Side-chain swaps in a minibinder against a pyridoxamine 5'-phosphate oxidase family protein

The starting design was a helical minibinder of 94 residues, modelled against a pyridoxamine 5'-phosphate oxidase family protein from Actinomycetes. All structures and binding effects described here were computed, and none was measured.

Target sequence: MALSKSEREAFLAEPHVAALSVEAEPGRAPLTVPIWYHYTPGGRPWVLTGTESRKLNLIRAAGRFTLMVDEVSPRLKYVSVSGNAVDMVAGTRDDLRELASRYLPPQAVEPYIEMAEKEHGPQTKLYLDPEQWVSLDLGSLGDLPVI

Starting design: SLVIAHFYFRLDQLEDAAKRIKDKKKRKRSKKRVKALRKEVDDFEKLAKKHPKAFKIVITGKKSSSKIAKELKKRSDDIKDALAALIYLLNRDD

This is the structural model for those sequences.
Amino acid sequence: MALSKSEREAFLAEPHVAALSVEAEPGRAPLTVPIWYHYTPGGRPWVLTGTESRKLNLIRAAGRFTLMVDEVSPRLKYVSVSGNAVDMVAGTRDDLRELASRYLPPQAVEPYIEMAEKEHGPQTKLYLDPEQWVSLDLGSLGDLPVI
Amino acid sequence: SLVIAHFYFRLDQLEDAAKRIKDKKKRKRSKKRVKALRKEVDDFEKLAKKHPKAFKIVITGKKSSSKIAKELKKRSDDIKDALAALIYLLNRDD
């Protein structure tokens, strides 16, 4: 069953690791990589990515990208959202804190930011303006046939 | 199980990302982190296979006072957290 508008937005608001997908050069399959994102229902998802990253260069060229999130336990479901890449701005330490707070326990956030800043160069904050949604809820894992 | 298969799928993605890091020192450190997490998933799989009833309770989101079900849930949650943390660190082009 497809999710309702409120259900797909609520699912995207949960801190799942997304698959980011963007078209590549002609003749090559799309680039698909895991990524953190932030989202509030009704709004635009956003990501942080390296300013010189291949994924950001491809997004600049294509002008659009897709985020897909899924869950395999306790339910099997996914939500995919595609749209235009908008509002590219310099990412800040506060942006990283906001992202890390979604995915990490509170006490781990500041140590993680310190480590990440040592490992990464300049970051770009990038928004997705939602245009197309695809979703499916396959139901509770406990209710599925054998496996 | 789908849960365990999903963990290994994520580990394979992270290992590929770690291999693509150009800085040798960062690459070595990142490969070590992925290897350590893979061992945690291996150990989790062994424990889950030893206790299939408790494992099913955990993966269906049900509560249990069982000591082994609580241990499996804690390990599953810790693995999920570690996988999420490594995604940001190991994005190849960051």

The binder's fourth helix supplied most of the interface. Its A84 lay against target Y103, and I87 against target V17, P34 and I35. Binder Y88 sat among target W36, L96, Y112, A116 and H120, with L89 alongside on target Y112, M115 and A116. Near the end of the chain, N91 hydrogen-bonded to target K55 and D93 rested on target S53.

From the other helices, binder L2 and H6 met target L76 and V72, K26 and R29 engaged target E119, and I59 reached target S73 and L141. Below, target residues are always called such, and all others belong to the binder.

1. The first mutant combined Q13E and D93L. Q13, in the first helix, had only grazed target P34, while D93 in the tail had rested on target S53. The pair scored far below the starting design, which remained the current lead. The calculation could not place the mutant reliably on the target, so there were no contacts to show which swap was responsible.

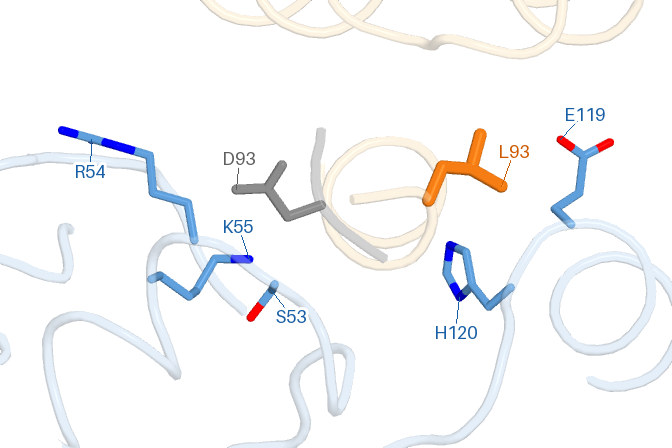
D93L near target S53, R54 and K55, with the mutant laid onto the earlier design's pose (old side chain gray, new one orange, target residues blue). Here and below, any dashes link polar atoms that lie close in one sampled model; the discussion ignores those that don't recur across predictions.

2. V3F enlarged a first-helix valine that had lightly brushed target V72, S73 and L141. The swap was expected to hurt and was dropped. No dependable bound structure emerged. A phenyl ring may have been too bulky for this edge of the interface, or for the binder's own packing.

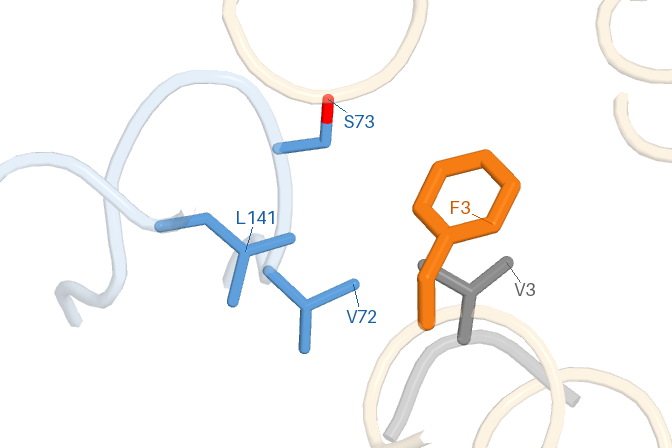
V3F beside target V72, S73 and L141.

3. Y88R replaced the fourth-helix tyrosine that lay among target W36, L96, Y112, A116 and H120. Predicted binding was essentially unchanged, and the starting design stayed. The arginine still lay against target W36 and Y112 and hydrogen-bonded to target Y112 and Q123, but it gave up the tyrosine's other contacts. Elsewhere, K26 and D81 gained contacts while L2 and H6 lost theirs. The gains and losses plausibly cancelled.

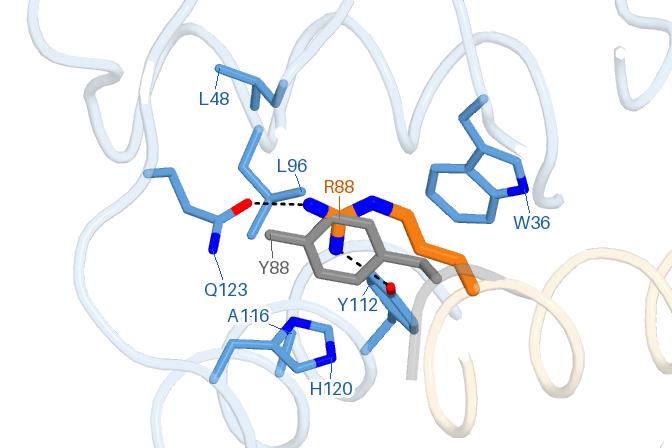
Y88R among target W36, L96, Y112, H120 and Q123.

4. Q13V was paired with D81L. Both old residues were peripheral, Q13 near target P34 and the fourth helix's D81 just within reach of target Y103, L104 and P105. The calculation strongly disfavored the mutant, and it was set aside. It had no trustworthy docked position, leaving the effects of the two hydrophobic replacements unresolved.

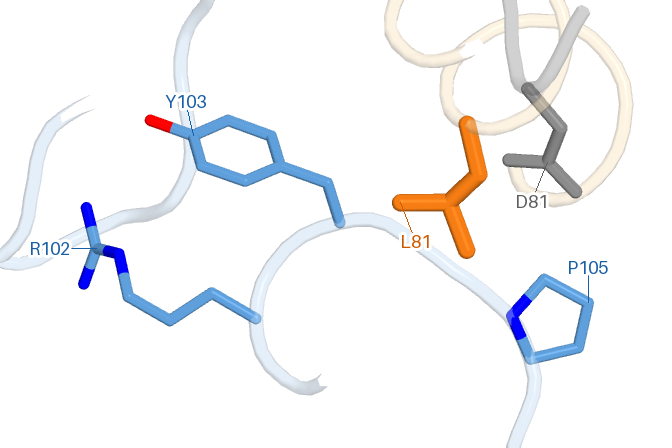
D81L next to target R102, Y103 and P105.

5. This mutant carried L89F and D93I. L89 had nestled against target Y112, M115 and A116, its backbone hydrogen-bonded to that tyrosine, and D93 had touched target S53. Predicted binding was reduced, and neither swap was kept. The complex could not be modelled with confidence. Crowding by the larger ring and loss of a polar tail residue were both possible causes.

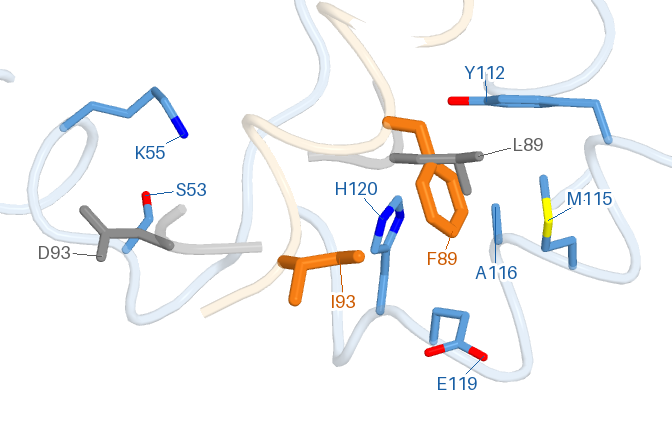
L89F and D93I with target S53, K55, Y112, M115 and A116.

6. R92Y and D94Q changed the tail, where R92 had made no lasting contact and D94 had only skimmed target K55. The mutant scored above the starting design and became the current lead. Y92 settled against target T49, G50, H120, G121 and Q123. Its side chain hydrogen-bonded to the backbone of target G121, P122 and Q123, and its own backbone bonded to target T49 and G50. Q94 paired backbone to backbone with target R54 and K55. Nearby, Y88 and N91 gained hydrogen bonds, while L89 and D93 lost some packing. Anchoring a loose tail probably explained the gain, though the two swaps were not tested separately.

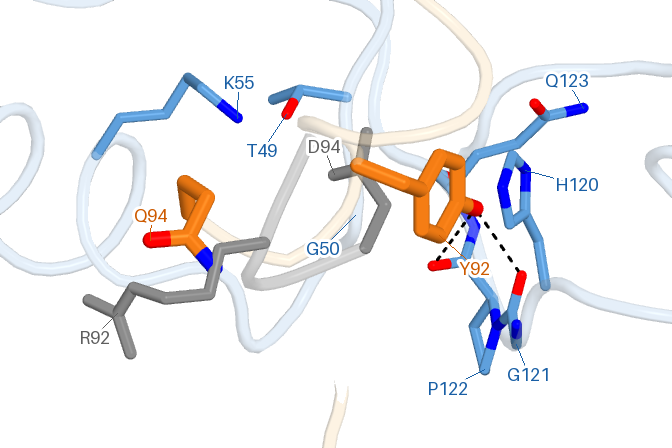
R92Y and D94Q near target T49, G50, K55 and H120 through Q123, with the old binder laid onto the new pose.

7. I59W altered a third-helix residue that had leaned on target L141 and hydrogen-bonded through its backbone to target S73. The mutant was expected to be a weaker binder than the current lead, so I59 stayed. Tryptophan preserved both interactions, and Y92 gained a backbone bond to target K55, but L2 came away from target L76. The large ring may have displaced the first helix without finding a new partner of its own.

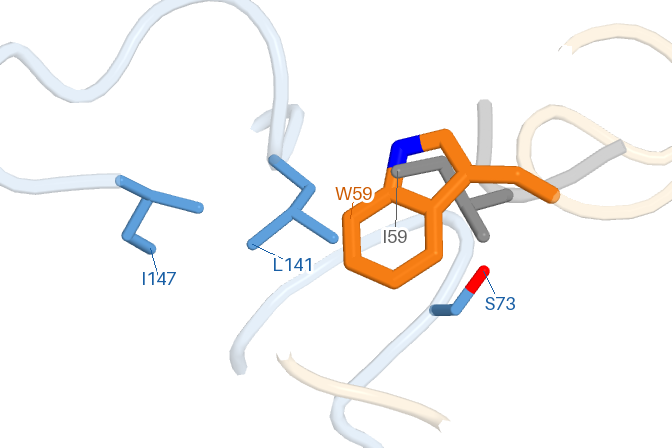
I59W beside target S73, L141 and I147.

8. R10M and I87Q addressed the same patch from different helices. R10 had made glancing contact with target V17 and P34, whereas I87 had sat firmly on target V17, P34 and I35. Predicted binding was greatly reduced, and the pair was discarded. No reliable binding arrangement was found. A polar amide would be a poor match for this nonpolar patch, although R10M could also have contributed.

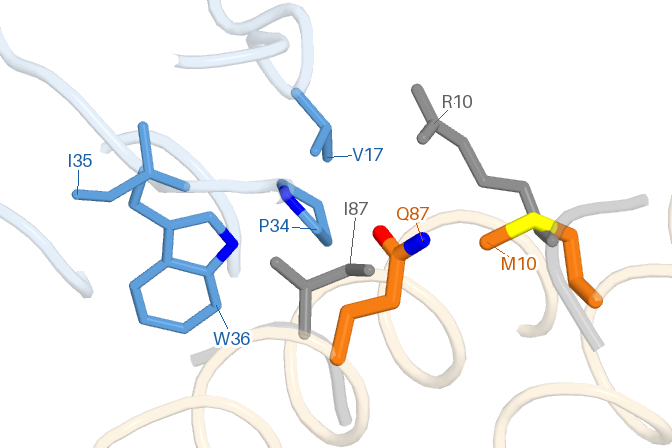
I87Q and R10M with target V17, P34, I35 and W36.

9. Y92L exchanged the tail tyrosine that had bridged target T49 and G50 and the target stretch from H120 to Q123. It scored far below the current lead and was not kept. The mutant could not be docked with confidence. Leucine is hydrophobic but has neither a flat ring nor a hydroxyl, so this single swap suggested that the lead depended on the tyrosine's shape, its hydrogen bonds, or both.

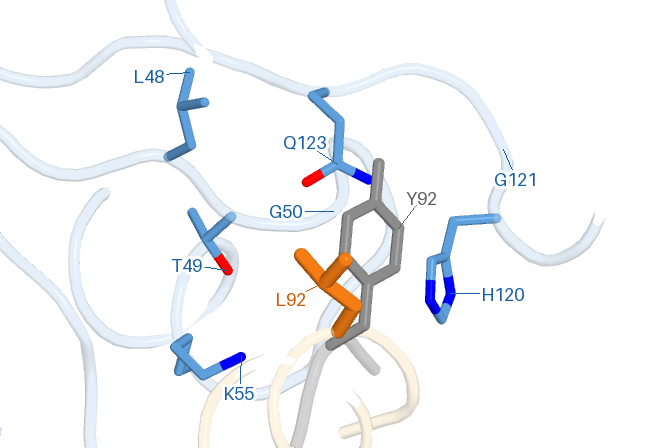
Y92L among target T49, G50, H120, G121 and Q123.

10. H6R replaced a first-helix histidine that had rested against target V72. The swap was favored by the calculation and joined R92Y and D94Q in the current lead. Arginine kept that contact and added a salt bridge to target D70, with no changes elsewhere. Its length and positive charge likely let it use an acidic group that histidine had left unpaired.

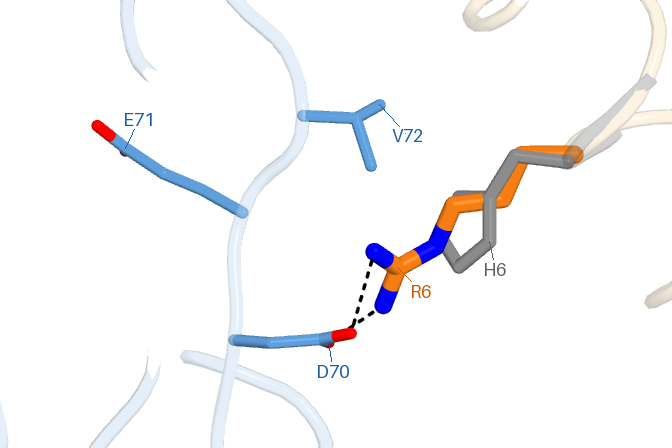
H6R beside target D70, E71 and V72.

11. Y88R was applied again, now on the lead carrying R6, Y92 and Q94. Here Y88 had contacted target W36, L96, Y112 and H120 and hydrogen-bonded to target Q123. Predicted binding was improved, making this mutant the current lead. R88 lay along target W36 and Y112 and hydrogen-bonded to target Y112 and the backbone of target L48. R33 picked up target M115, and L89 gained packing with target Y112 and A116, although A85, L89 and Y92 lost backbone bonds. Arginine can lie flat on aromatic rings while donating hydrogen bonds, which may have suited this pocket. Since the same swap was neutral in mutant 3, its benefit apparently depended on the intervening changes, perhaps the anchored tail.

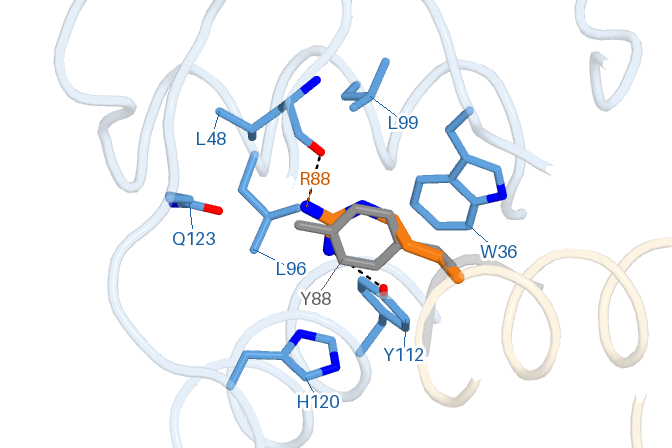
Y88R with target W36, L48, L96, Y112 and Q123.

12. K26N came with A84W. K26, in the second helix, had touched target E119 and bonded to its backbone, and A84 had sat against target W36 and Y103. The mutant scored about level with the current lead and was not adopted. N26 reproduced the lysine's contacts. W84 kept target Y103 and a backbone bond to target W36, and spread onto target P15 and V17, while R33 lost target M115. Both positions seemed tolerant, at least together, but the wider reach brought no net predicted gain.

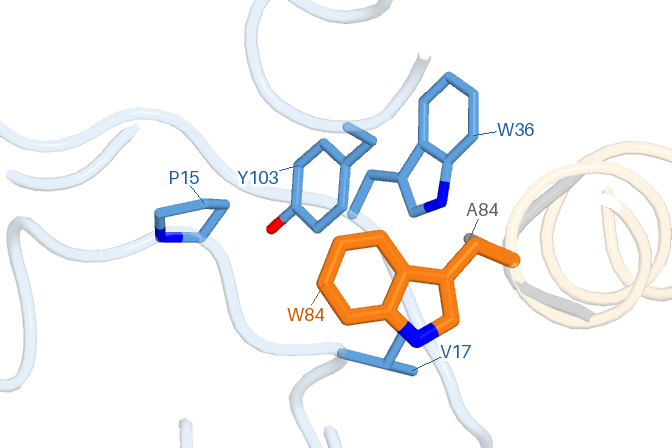
A84W near target P15, V17, W36 and Y103.

13. R6W and R29E replaced arginines that had formed salt bridges with target D70 and E119, respectively. The mutant was expected to be a much weaker binder, and both arginines stayed. Neither new residue held a stable contact with the target. Lost charge pairing was the likely cause, possibly worsened by repulsion between E29 and target E119, but each swap's share was unknown.

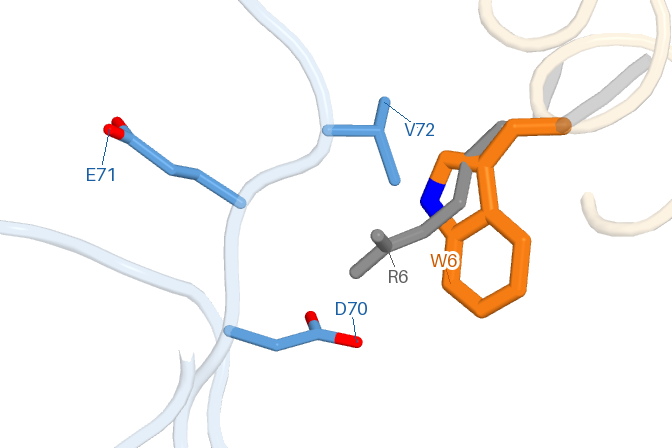
R6W beside target D70, E71 and V72.

14. R75Q changed a fourth-helix residue with no persistent target contact. Predicted binding was effectively unchanged, and the current lead was retained. Glutamine also stayed clear of the target, and the only difference was that Y92 lost its packing with target Q123. The charge at this site away from the interface appeared to matter little.

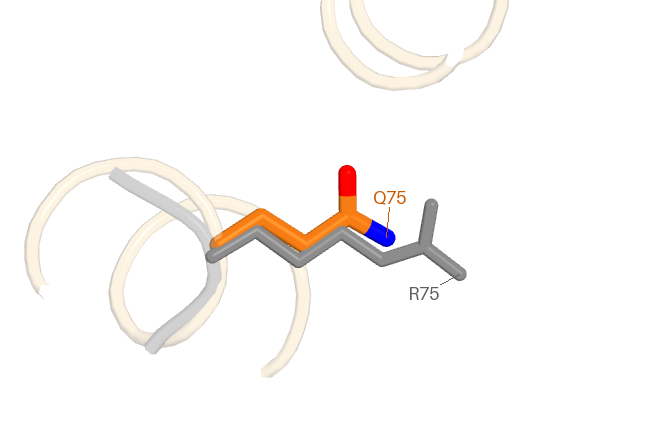
R75Q, with no target residue close enough to be drawn.

15. R88F and Y92N were made together. R88 had engaged target W36, L48 and Y112, and Y92 had lain against target T49, G50, H120 and Q123 while bonding to the backbone of target G121 and P122. The calculation disfavored the pair, and it was dropped. F88 fitted among target W36, L96, Y112 and H120 but made no hydrogen bonds. N92 bonded to target L48, T49, G50, K55 and Q123 but lacked the ring's packing, and several neighboring contacts shifted. The loss could have come from polar bonds at position 88, buried surface at 92, or both.

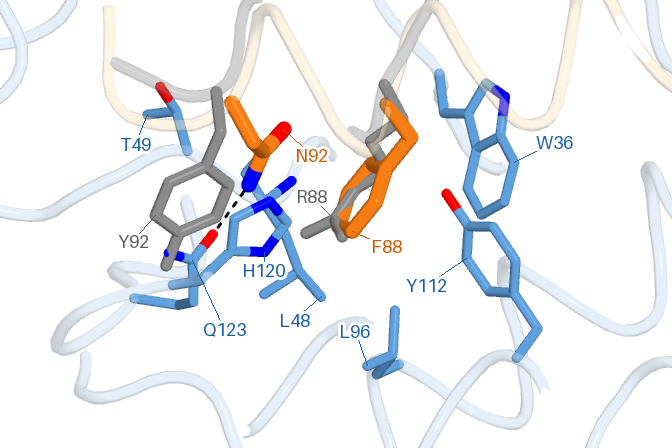
Y92N and R88F among target W36, L48, T49, Y112, H120 and Q123.

16. D93H replaced the tail aspartate whose backbone had paired with that of target R54. The swap was expected to hurt, so D93 remained. Histidine only brushed target S53, R54 and K55. R88 also traded its bonds to target L48 and Y112 for one to target H120, and L89 shifted from target Y112 toward target E119. Aspartate may have helped hold the tail in register beside the positively charged target R54 and K55, although no salt bridge was seen. That reading also fitted the lower-scoring double mutants containing D93L and D93I.

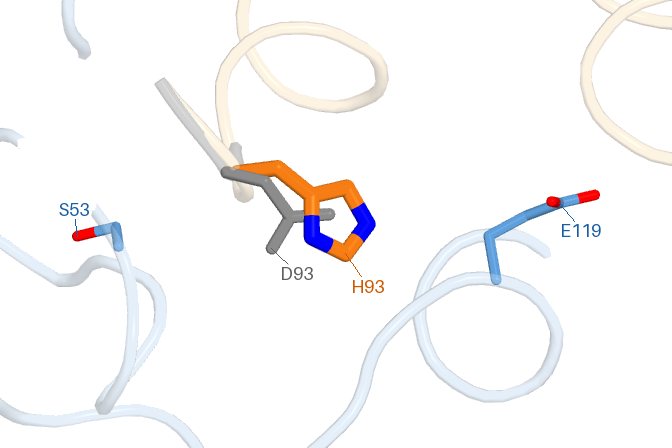
D93H with target S53 and E119.

The best design overall was mutant 11, carrying H6R, Y88R, R92Y and D94Q. It scored far above the starting design, and its interface was predicted with confidence.

Final design: SLVIARFYFRLDQLEDAAKRIKDKKKRKRSKKRVKALRKEVDDFEKLAKKHPKAFKIVITGKKSSSKIAKELKKRSDDIKDALAALIRLLNYDQ

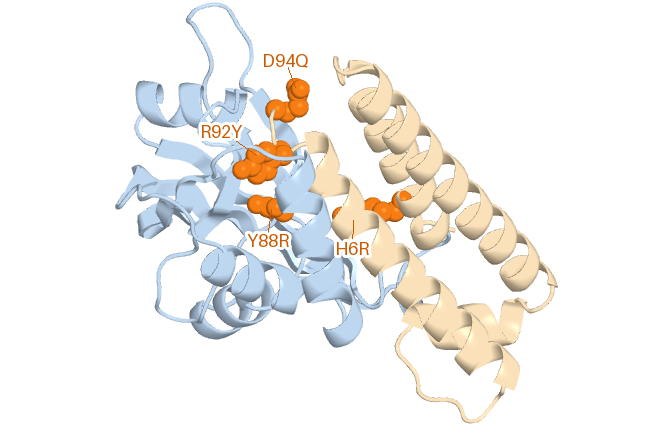
The whole final complex, with the target pale blue, the binder pale orange and the side chains that differ from the start as orange spheres.

The predictions favored a binder whose fourth helix and tail carried the interface. Position 92 was best served by tyrosine, offering both a ring and a hydroxyl between target T49 and G50 and the target stretch from H120 to Q123. With that tail and R6 present, arginine was preferred at 88, against target W36 and Y112. Aliphatic I87 and L89 covered the neighboring nonpolar patches, while D93 and Q94 ran along the backbone of target R54 and K55. Farther out, the predictions favored positive side chains facing target acids, with R6 at target D70 and, less directly tested, R29 at target E119.

The calculations argued against large aromatics at binder positions 3 and 59, leucine at 92 and histidine at 93. On the less certain evidence of paired swaps, they also disfavored a polar residue at 87, hydrophobic residues at 81 or 93, and removal of the salt bridges at 6 and 29.